The first thing to notice on this surface is a proline, a stiff, greasy residue in a helical stretch crowded with acids. A short walk away, two neighbouring phenylalanines give the site a second greasy patch, again ringed by negative charge. A binder here has to satisfy both characters at once.

The target is a ribbon-helix-helix antitoxin domain protein from Lentilactobacillus. Every structure and every outcome below comes from a model's prediction; nothing here has been measured at the bench.

Target sequence: MLLQETKDYIKDVLLPDRMNGYNSANDIAVEVLDDIEFFGEGDELSRPTRLARNIAANRKEFTDYVVKAFQDVEADNGSD

Starting binder, an antibody Fv, heavy chain then light chain: VH: QVQLQQPGAELVKPGASVKLSCKASGYDFERYYMHWVKQRPGHGLEWIGEIRAKYNRINYNEKIQKKATLTADKSSSTAFMQLSSLTSEDSAVYYCARKGIGSGMDVWGAGTTVTVSS VL: DILLTQSPAILSVSPGERVSFSCRASQSVRKVLHWYQQRTNGSPRLLIKYVSESVSGIPSRFSGSGSGTDFTLSINSVESEDIANYYCQQYYRGKSTFGSGTKLEIK

Predicted complex (target, then binder):
């Protein structure tokens, strides 16, 4: 099950970082999942490693949440 | 260990084109976005665009239309930026910088100084 | 386009003082805002990512705060090596802009 901290990070960081008007929610989910084993410390993606593990263990829920959160982030930007 | 190598200087004539290189080492080139940033003397930083070699995904600053073309060669771990129809406004330092998921631009090249002289 | 306005253009302080750099966005960038240091003749260096997240190898005297449109970089005790230009950068929705920059001078 996705942690609330992970959901917040998706909505506040991962989605806004990739919503460029050309990427669909599915495009973003695929990109993140392809990179997830390297999402963390070292010469690859930076922290937090716990969030990467939570996503990797819940790939289907992550993809479903990205689609939902994509809509939420679009609505927030439109209302502000 | 993680490095982005850029040539130090390029002298070019107005109206010509130049292709700038950024050679990555010490990490998996495909897993990071490569960004390009312009800095004219006495000015701040101006974002040019980004490329992700893994997906051949390119995104440009729309205010800088048709000036720059970004490409990447996975086999040599090298990103390229071609600047066309050069004018004196294009004289600047051009940086490459890598960015990944969950990161800012954490590694920068030393920059290539492009001088467009009449 | 999202404009980032940094003020003031020049900060002049004594060693050991606390300083704050302001960055204001023309519209919300949520948390997709980063801070960079650029010393004379050097490349930019990432100091703080996503408003307030620490970066490996950066002294703990650097911190960041803010949300939405109003962001602050702070140095709690300025050192002589901190003489540089400081830039904020947003990357909200994959389109990046940099702030105008603030020059830190130490006297």
């Amino acid at each position: 099950m996705l942690l609330q901290e992970t959901k917040d990070y998706i909505k506040d960081v991962l989605l806004p970082d990739r919503m460029n008007g050309y990427n669909s929610a599915n495009d973003i989910a695929v990109e993140v999942l392809d990179d997830i084993e390297f999402f963390g410390e070292g010469d690859e993606l930076s922290r937090p490693t716990r969030l990467a593990r939570n996503i990797a263990a819940n790939r289907k829920e992550f993809t479903d949440y990205v689609v939902k959160a994509f809509q939420d982030v679009e609505a927030d930007n439109g209302s502000d | 260990q993680v490095q982005l190598q850029q040539p130090g200087a390029e002298l070019v004539k107005p109206g010509a084109s130049v292709k700038l290189s950024c050679k990555a080492s010490g990490y998996d080139f495909e897993r990071y976005y490569m960004h390009w940033v312009k800095q004219r003397p006495g000015h701040g930083l101006e974002w040019i665009g980004e490329i992700r070699a893994k997906y051949n995904r390119i995104n440009y600053n729309e205010k800088i239309q048709k000036k720059a073309t970004l490409t990447a060669d996975k086999s040599s771990s090298t990103a390229f930026m071609q600047l066309s129809s050069l004018t004196s406004e294009d004289s600047a330092v051009y940086y490459c910088a890598r960015k990944g998921i969950g990161s800012g631009m954490d590694v920068w090249g030393a920059g290539t100084t492009v001088t467009v002289s009449s | 386009d999202i404009l980032l306005t940094q003020s003031p253009a020049i900060l002049s302080v004594s060693p050991g003082e606390r300083v704050s750099f302001s960055c204001r966005a023309s519209q919300s960038v949520r948390k997709v805002l980063h801070w960079y240091q650029q010393r004379t003749n050097g490349s930019p260096r990432l100091l703080i990512k996503y408003v307030s997240e620490s970066v490996s190898g950066i002294p703990s005297r650097f911190s960041g705060s803010g949300s939405g449109t109003d962001f602050t970089l702070s140095i709690n005790s300025v050192e002589s090596e901190d003489i540089a230009n400081y830039y904020c950068q947003q990357y909200y929705r994959g389109k990046s802009t940099f702030g105008s920059g603030t020059k830190l001078e130490i006297k």

Binder residues carry the prefix H: or L: and are numbered straight along each chain; residues without a prefix belong to the target. The proline is P16 and the phenylalanines are F38 and F39. In the starting model the light chain covers P16, with L:R30 reaching D12 and D76 and L:Y92 resting on the proline itself. The heavy chain covers the other patch: H:I101 sits against V32, D35 and F39, while H:R52 pairs with E31 and D35, and H:K99 pairs with D17.

Round 1 is H:G100L + L:G94Y. Both glycines sit in the third loops of their chains, H:G100 grazing R18 and L:G94 grazing P16, D17, M19 and N20. My guess, from the model, is that H:G100L + L:G94Y leaves binding unchanged, so the start remains the current lead. H:L100 finds no lasting partner and L:Y94 only brushes N20 and N77. Probably neither larger side chain gains enough contact to matter.

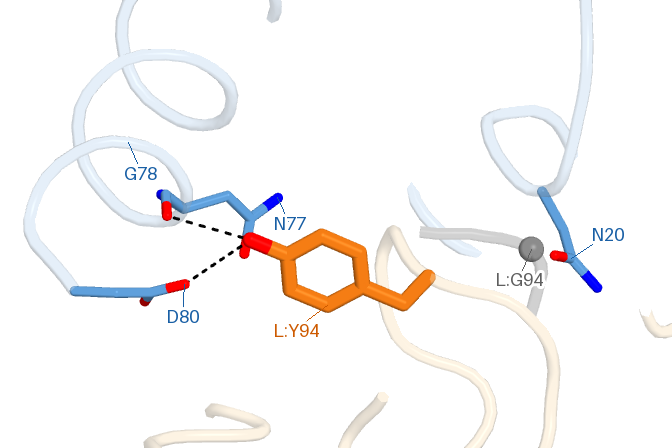
L:G94Y beside target residues N20, N77, G78 and D80, with the old side chain gray, the new one orange, the target blue, and the old binder laid onto the new pose. Throughout, dashed lines are the polar contacts of just the one model drawn; a bond that most other predictions lack is treated as absent in the text.

Round 2 is H:I101L + L:Y92F. H:I101 touches V32, D35 and F39; L:Y92 lies on P16. The predicted binding outcome, with the current lead as the point of comparison, is a wash, and neither mutation is kept. H:L101 now meets L14, V32 and I36, and L:F92 keeps P16 while adding N77. Both swaps preserve greasy character, which likely explains the small effect.

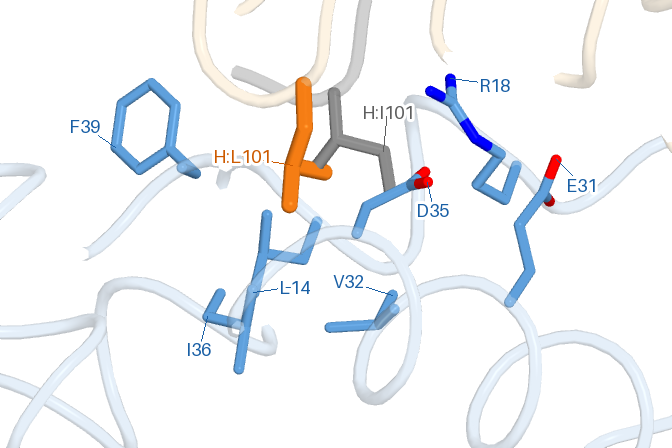
H:I101L beside target residues L14, R18, E31, V32, D35, I36 and F39.

Round 3 is H:I101L + H:G102F. H:I101 has the contacts just described, and its neighbour H:G102 merely skims Y9 and F39. Variant H:I101L + H:G102F: the predicted verdict is stabilizing for binding. It becomes the current lead, carrying both mutations. H:L101 rests on V32, I36 and F39, and H:F102 reaches Y9, F39, P48 and L51. The new aromatic ring probably helps by covering greasy surface that glycine leaves bare; H:I101L did not help in its earlier pairing, though no variant tests H:G102F alone.

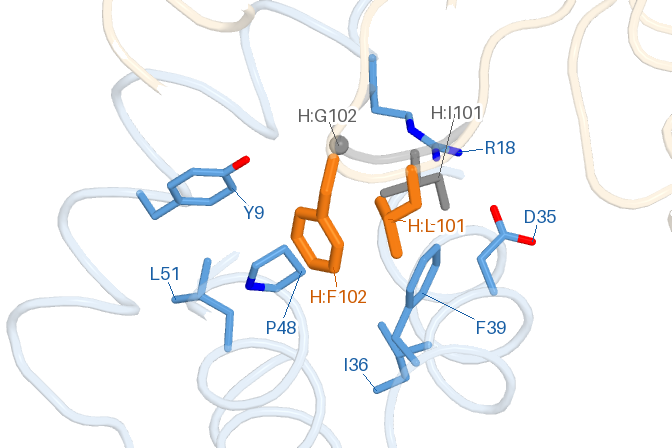
H:I101L + H:G102F beside target residues Y9, R18, D35, I36, F39, P48 and L51.

Round 4 is H:R57S + L:Y50G, one change in each chain's second loop. H:R57 forms a salt bridge with E31, and L:Y50 leans on V13. Following H:R57S + L:Y50G, predicted binding to the target is unaltered, and the current lead stands. Neither new residue holds a steady contact, and H:Y33 also loses its hydrogen bond to E31. Perhaps other contacts, such as H:R52 with its own charge facing E31, make up for the loss.

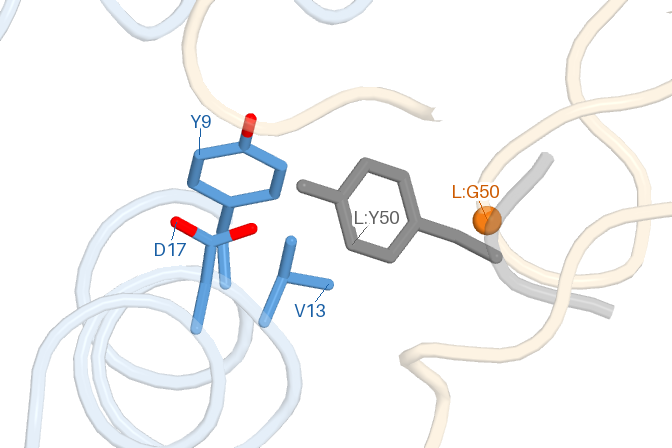
L:Y50G beside target residues Y9, V13 and D17.

Round 5 is L:G94L alone. In the current lead, L:G94 shares a backbone-to-backbone hydrogen bond with M19. My guess, again a computed one, is that L:G94L leaves binding unchanged; the lead keeps its glycine. L:L94 trades that bond for contact with R18, M19 and N20, while H:L101 lets go of I36. A likely reading is that new side-chain contact roughly pays for the lost hydrogen bond.

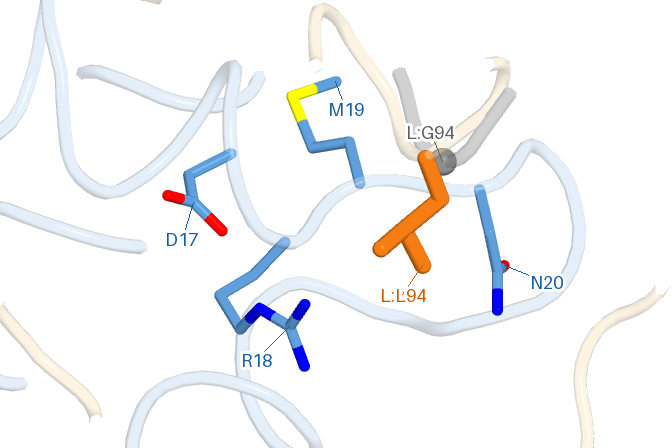
L:G94L beside target residues D17, R18, M19 and N20.

Round 6 is L:S28N, in the first light-chain loop, where L:S28 has no steady contact with the target. The predicted outcome for L:S28N, measured against the current lead, is a wash, and the serine stays. L:N28 now touches D80. One small polar contact near the end of the target chain is probably too little to count.

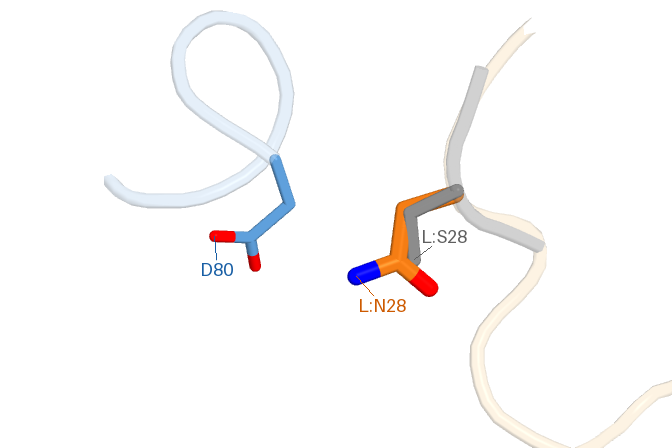
L:S28N beside target residue D80.

Round 7 is L:R30K. L:R30 is busy: it forms salt bridges with D12 and D76, hydrogen-bonds to the backbone of K11, and lies against P16. Variant L:R30K: the predicted verdict is neutral for binding, so the arginine stays in the current lead. L:K30 keeps P16 and the salt bridge with D76 but gives up D12 and K11. Retaining a positive charge beside an acid is the likely reason so little changes.

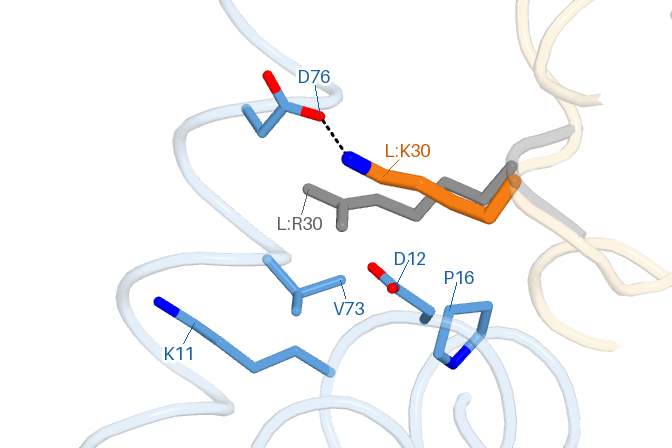
L:R30K beside target residues K11, D12, P16, V73 and D76.

Round 8 is H:R31Y + L:V32L. H:R31 forms a salt bridge with D35, hydrogen-bonds to the backbone of D34 and covers F38; L:V32 sits on P16 and D17. Following H:R31Y + L:V32L, predicted binding is reduced, and neither mutation is kept. H:Y31 still touches D35 and F38 but makes no polar contact there, while L:L32 adds V13. The lost charge pairing with D35 is a plausible cause, though the pair cannot be separated.

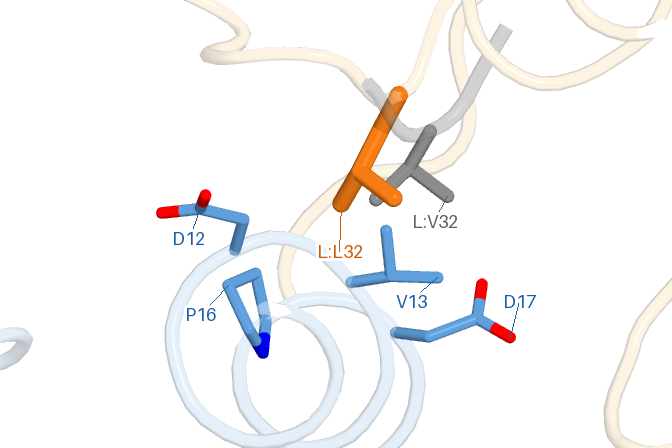
L:V32L beside target residues D12, V13, P16 and D17.

Round 9 is L:R30L + L:Y92P. L:R30 still has its bonds to D12, D76 and K11, and L:Y92 still lies on P16. My guess, following the model, is that L:R30L + L:Y92P weakens binding; the current lead is unchanged. L:L30 holds D12 and P16 by contact alone, and L:P92 only skims P16 and M19. Leucine cannot make the polar links arginine had with D12 and D76, which may be part of the cost, but the shrunken contact at L:92 may matter too.

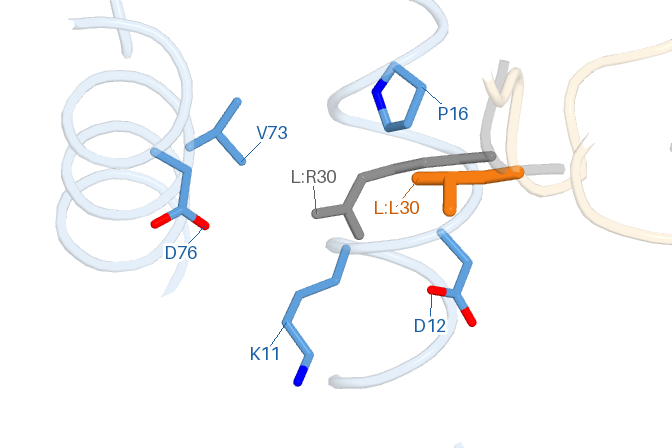
L:R30L beside target residues K11, D12, P16, V73 and D76.

Round 10 is L:Y50K, at the tyrosine that leans on V13. The predicted outcome for L:Y50K, with the current lead as the yardstick, is a wash, and the tyrosine stays. L:K50 still rests on V13. Its new charge finds no acidic partner in the model, which fits the lack of any gain.

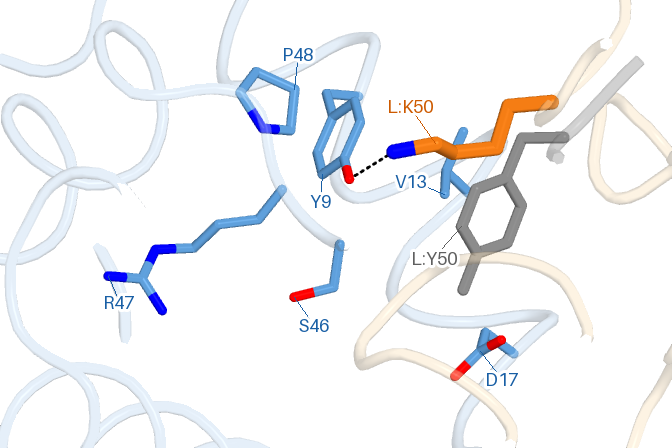
L:Y50K beside target residues Y9, V13, D17, S46, R47 and P48.

Round 11 is H:F102V, which trims the ring that touches Y9, F39, P48 and L51. Variant H:F102V: the predicted verdict is neutral for binding, and the current lead keeps H:F102. H:V102 holds only F39, while H:K54 picks up a salt bridge with D35. It seems a smaller greasy side chain can serve here, at least with everything else in place.

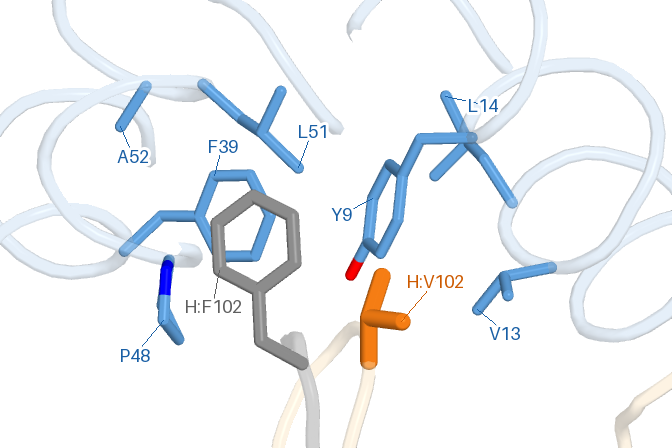
H:F102V beside target residues Y9, V13, L14, F39, P48, L51 and A52.

Round 12 is L:V32R + L:G94L. L:V32 sits on P16 and D17, and L:G94 has its backbone bond with M19. Following L:V32R + L:G94L, predicted binding is greatly reduced, and the current lead is untouched. L:R32 keeps only P16, L:L94 moves to N20 and Y22, and L:R93 loses its backbone bond with P16. Since L:G94L alone is neutral on this same lead, suspicion falls on L:V32R: a charged side chain is probably a poor substitute for a greasy one against proline.

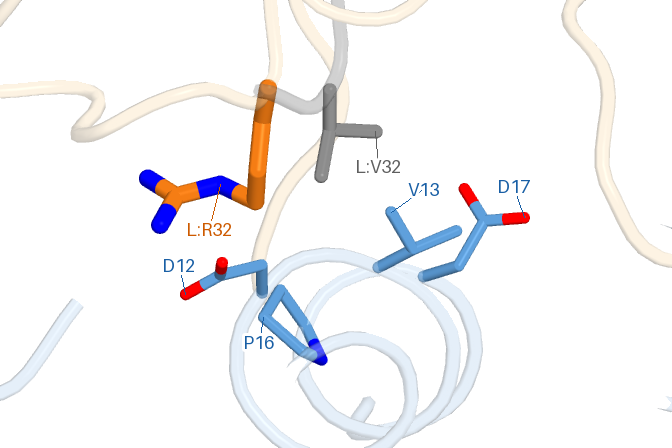
L:V32R beside target residues D12, V13, P16 and D17.

Round 13 is L:E53Q + L:G94P. L:E53 forms a salt bridge with R47, and L:G94 still bonds to M19. My guess, as the model has it, is that L:E53Q + L:G94P leaves binding unchanged, and neither mutation is kept. L:Q53 grazes Y9, V13 and R47, and L:P94 grazes N20. Glutamine has no charge to offer R47, so that salt bridge may contribute little, or gains elsewhere may hide its loss.

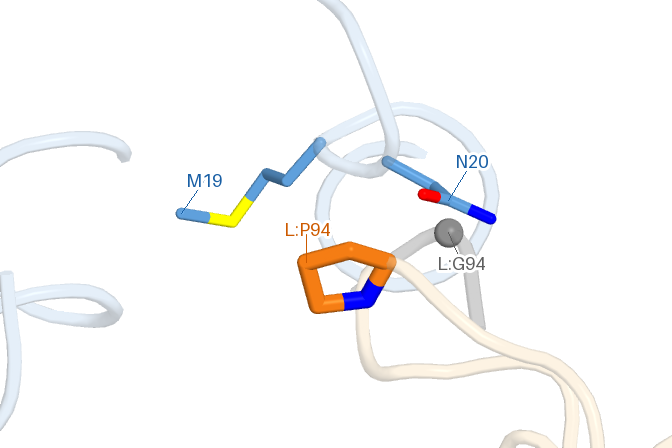
L:G94P beside target residues M19 and N20.

Round 14 is H:R31W + L:R30Y. H:R31 pairs with D35 and covers F38; L:R30 pairs with D12 and D76 and covers P16. The predicted outcome for H:R31W + L:R30Y, against the current lead, is a gain, and both mutations carry forward into the new lead. H:W31 covers D34 and F38 and hydrogen-bonds to D35; L:Y30 covers D12 and P16. Aromatic surface against F38 and P16, with a polar link to D35 retained, is a plausible reason. The two are never tested apart.

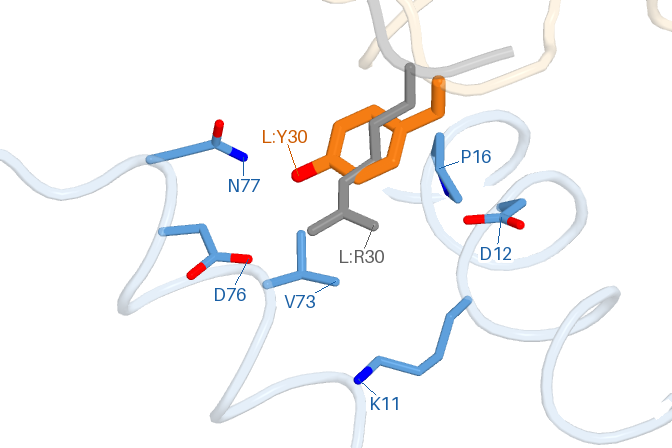
L:R30Y beside target residues K11, D12, P16, V73, D76 and N77.

Round 15 is H:F102L + L:Y92W. In the new lead H:F102 touches L14, D35 and I36, while L:Y92 covers P16 and hydrogen-bonds to N77. Variant H:F102L + L:Y92W: the predicted verdict is destabilizing for binding, and both are dropped. H:L102 shifts to Y9 and L45, and L:W92 covers P16, V73 and N77. Backbone hydrogen bonds from H:L101 to R18 and between L:R93 and P16 disappear, a likelier cause than any lack of greasy contact.

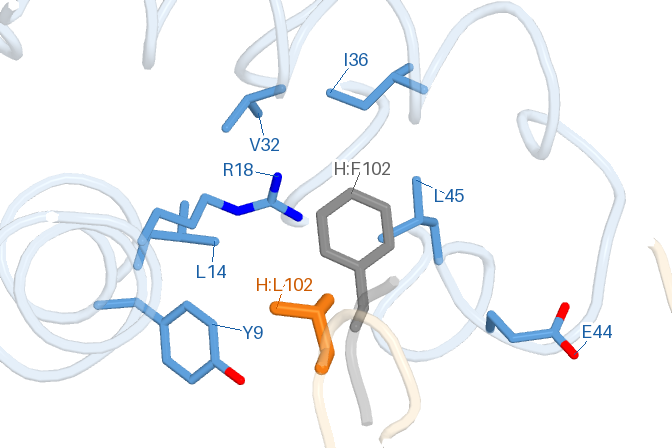
H:F102L beside target residues Y9, L14, R18, V32, I36, E44 and L45.

Round 16 is L:Y91G, in the third light-chain loop, where L:Y91 rests on D17. Following L:Y91G, predicted binding to the target is enhanced, and this single mutation joins the current lead. L:G91 barely reaches P16 and D17, and L:V32 loses V13. The contacts do not explain the gain; relief of crowding is possible, but nothing here shows it.

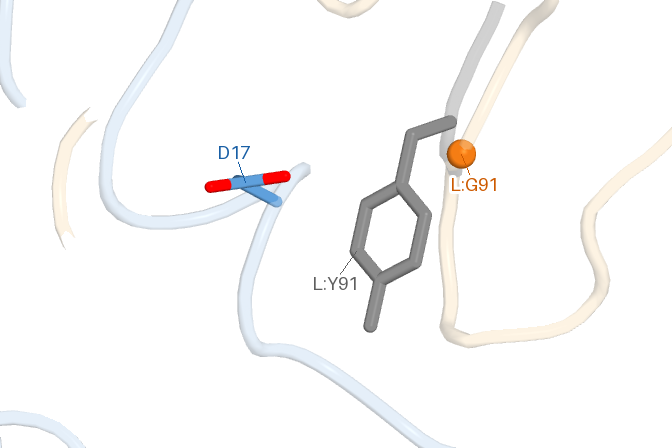
L:Y91G beside target residue D17.

Round 17 is L:Y30G + L:R93G. L:Y30 covers D12, P16 and V73 and hydrogen-bonds to D76; L:R93 touches M19, forms a salt bridge with E74 and shares a backbone bond with P16. My guess, on the model's evidence, is that L:Y30G + L:R93G weakens binding, so both side chains stay. L:G30 just grazes D12, and L:G93 keeps only the backbone bond. Losing the greasy and charged contacts together is the likely cause, with no way to divide the blame.

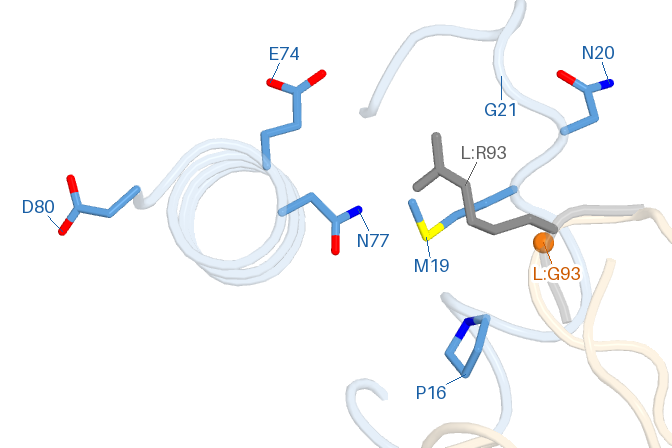
L:R93G beside target residues P16, M19, N20, G21, E74, N77 and D80.

Round 18 is L:Y50F. L:Y50 now covers V13 and D17 and hydrogen-bonds to D17. The predicted outcome for L:Y50F, compared with the current lead, is a wash, and the tyrosine stays. L:F50 covers the same two residues without the hydrogen bond, so that bond probably adds little.

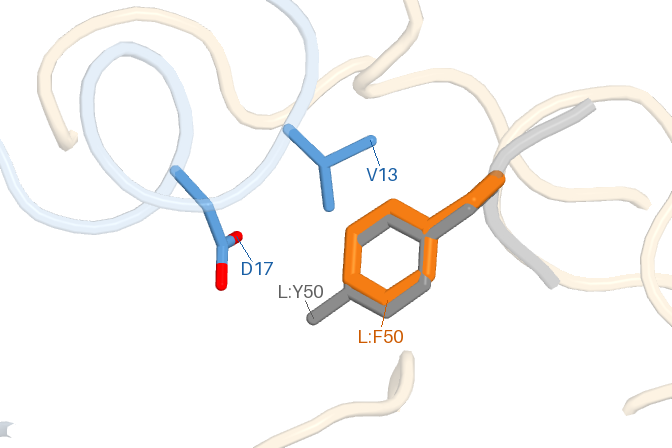
L:Y50F beside target residues V13 and D17.

The best design is therefore the lead from round 16, which carries H:R31W, H:I101L, H:G102F, L:R30Y and L:Y91G. Its binding is predicted to be far better than the start's, and the model is confident of the interface.

Final binder, heavy chain then light chain: VH: QVQLQQPGAELVKPGASVKLSCKASGYDFEWYYMHWVKQRPGHGLEWIGEIRAKYNRINYNEKIQKKATLTADKSSSTAFMQLSSLTSEDSAVYYCARKGLFSGMDVWGAGTTVTVSS VL: DILLTQSPAILSVSPGERVSFSCRASQSVYKVLHWYQQRTNGSPRLLIKYVSESVSGIPSRFSGSGSGTDFTLSINSVESEDIANYYCQQGYRGKSTFGSGTKLEIK

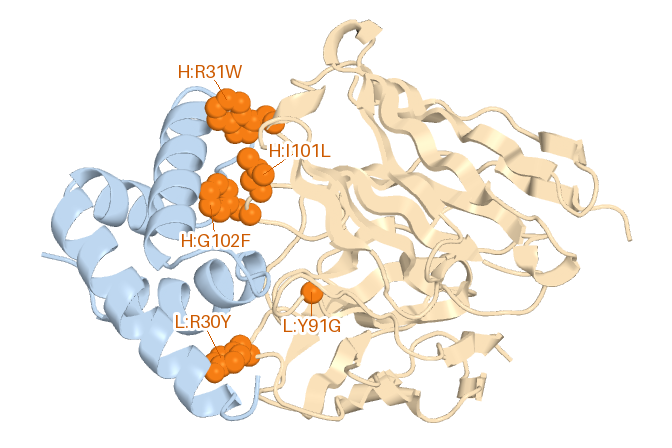
The whole final complex, with the target pale blue, the binder pale orange, and the side chains that differ from the start shown as orange spheres.

What the predictions favor is a binder that is greasy at two centres and charged or polar around them. On the heavy side, H:31 should cover F38 and keep a polar link to D35: tryptophan does both in the best design, while tyrosine, in a losing pair, makes no such link. H:101 and H:102 want greasy side chains against F39, L14 and their neighbours. Phenylalanine at H:102 belongs to a winning pair, valine does as well, and leucine appears only in a losing pair. H:R52 and H:K99, never varied, supply positive charge to E31, D35 and D17.

On the light side, L:30 should cover P16 and offer something polar to the acids beside it. Arginine, lysine and tyrosine all fit that description; leucine and glycine each appear in a losing pair. L:32 should stay small and greasy, and arginine there is the change to avoid most firmly. L:Y92 is best left as a flat aromatic on P16, since phenylalanine is tolerated while proline and tryptophan come only in losing pairs. L:R93 is worth keeping for E74, though its own share is unproven. Glycine at L:91 is favored on its own evidence, even without a clear reason. L:50 and L:94 tolerate much, so they are poor places to look for large gains.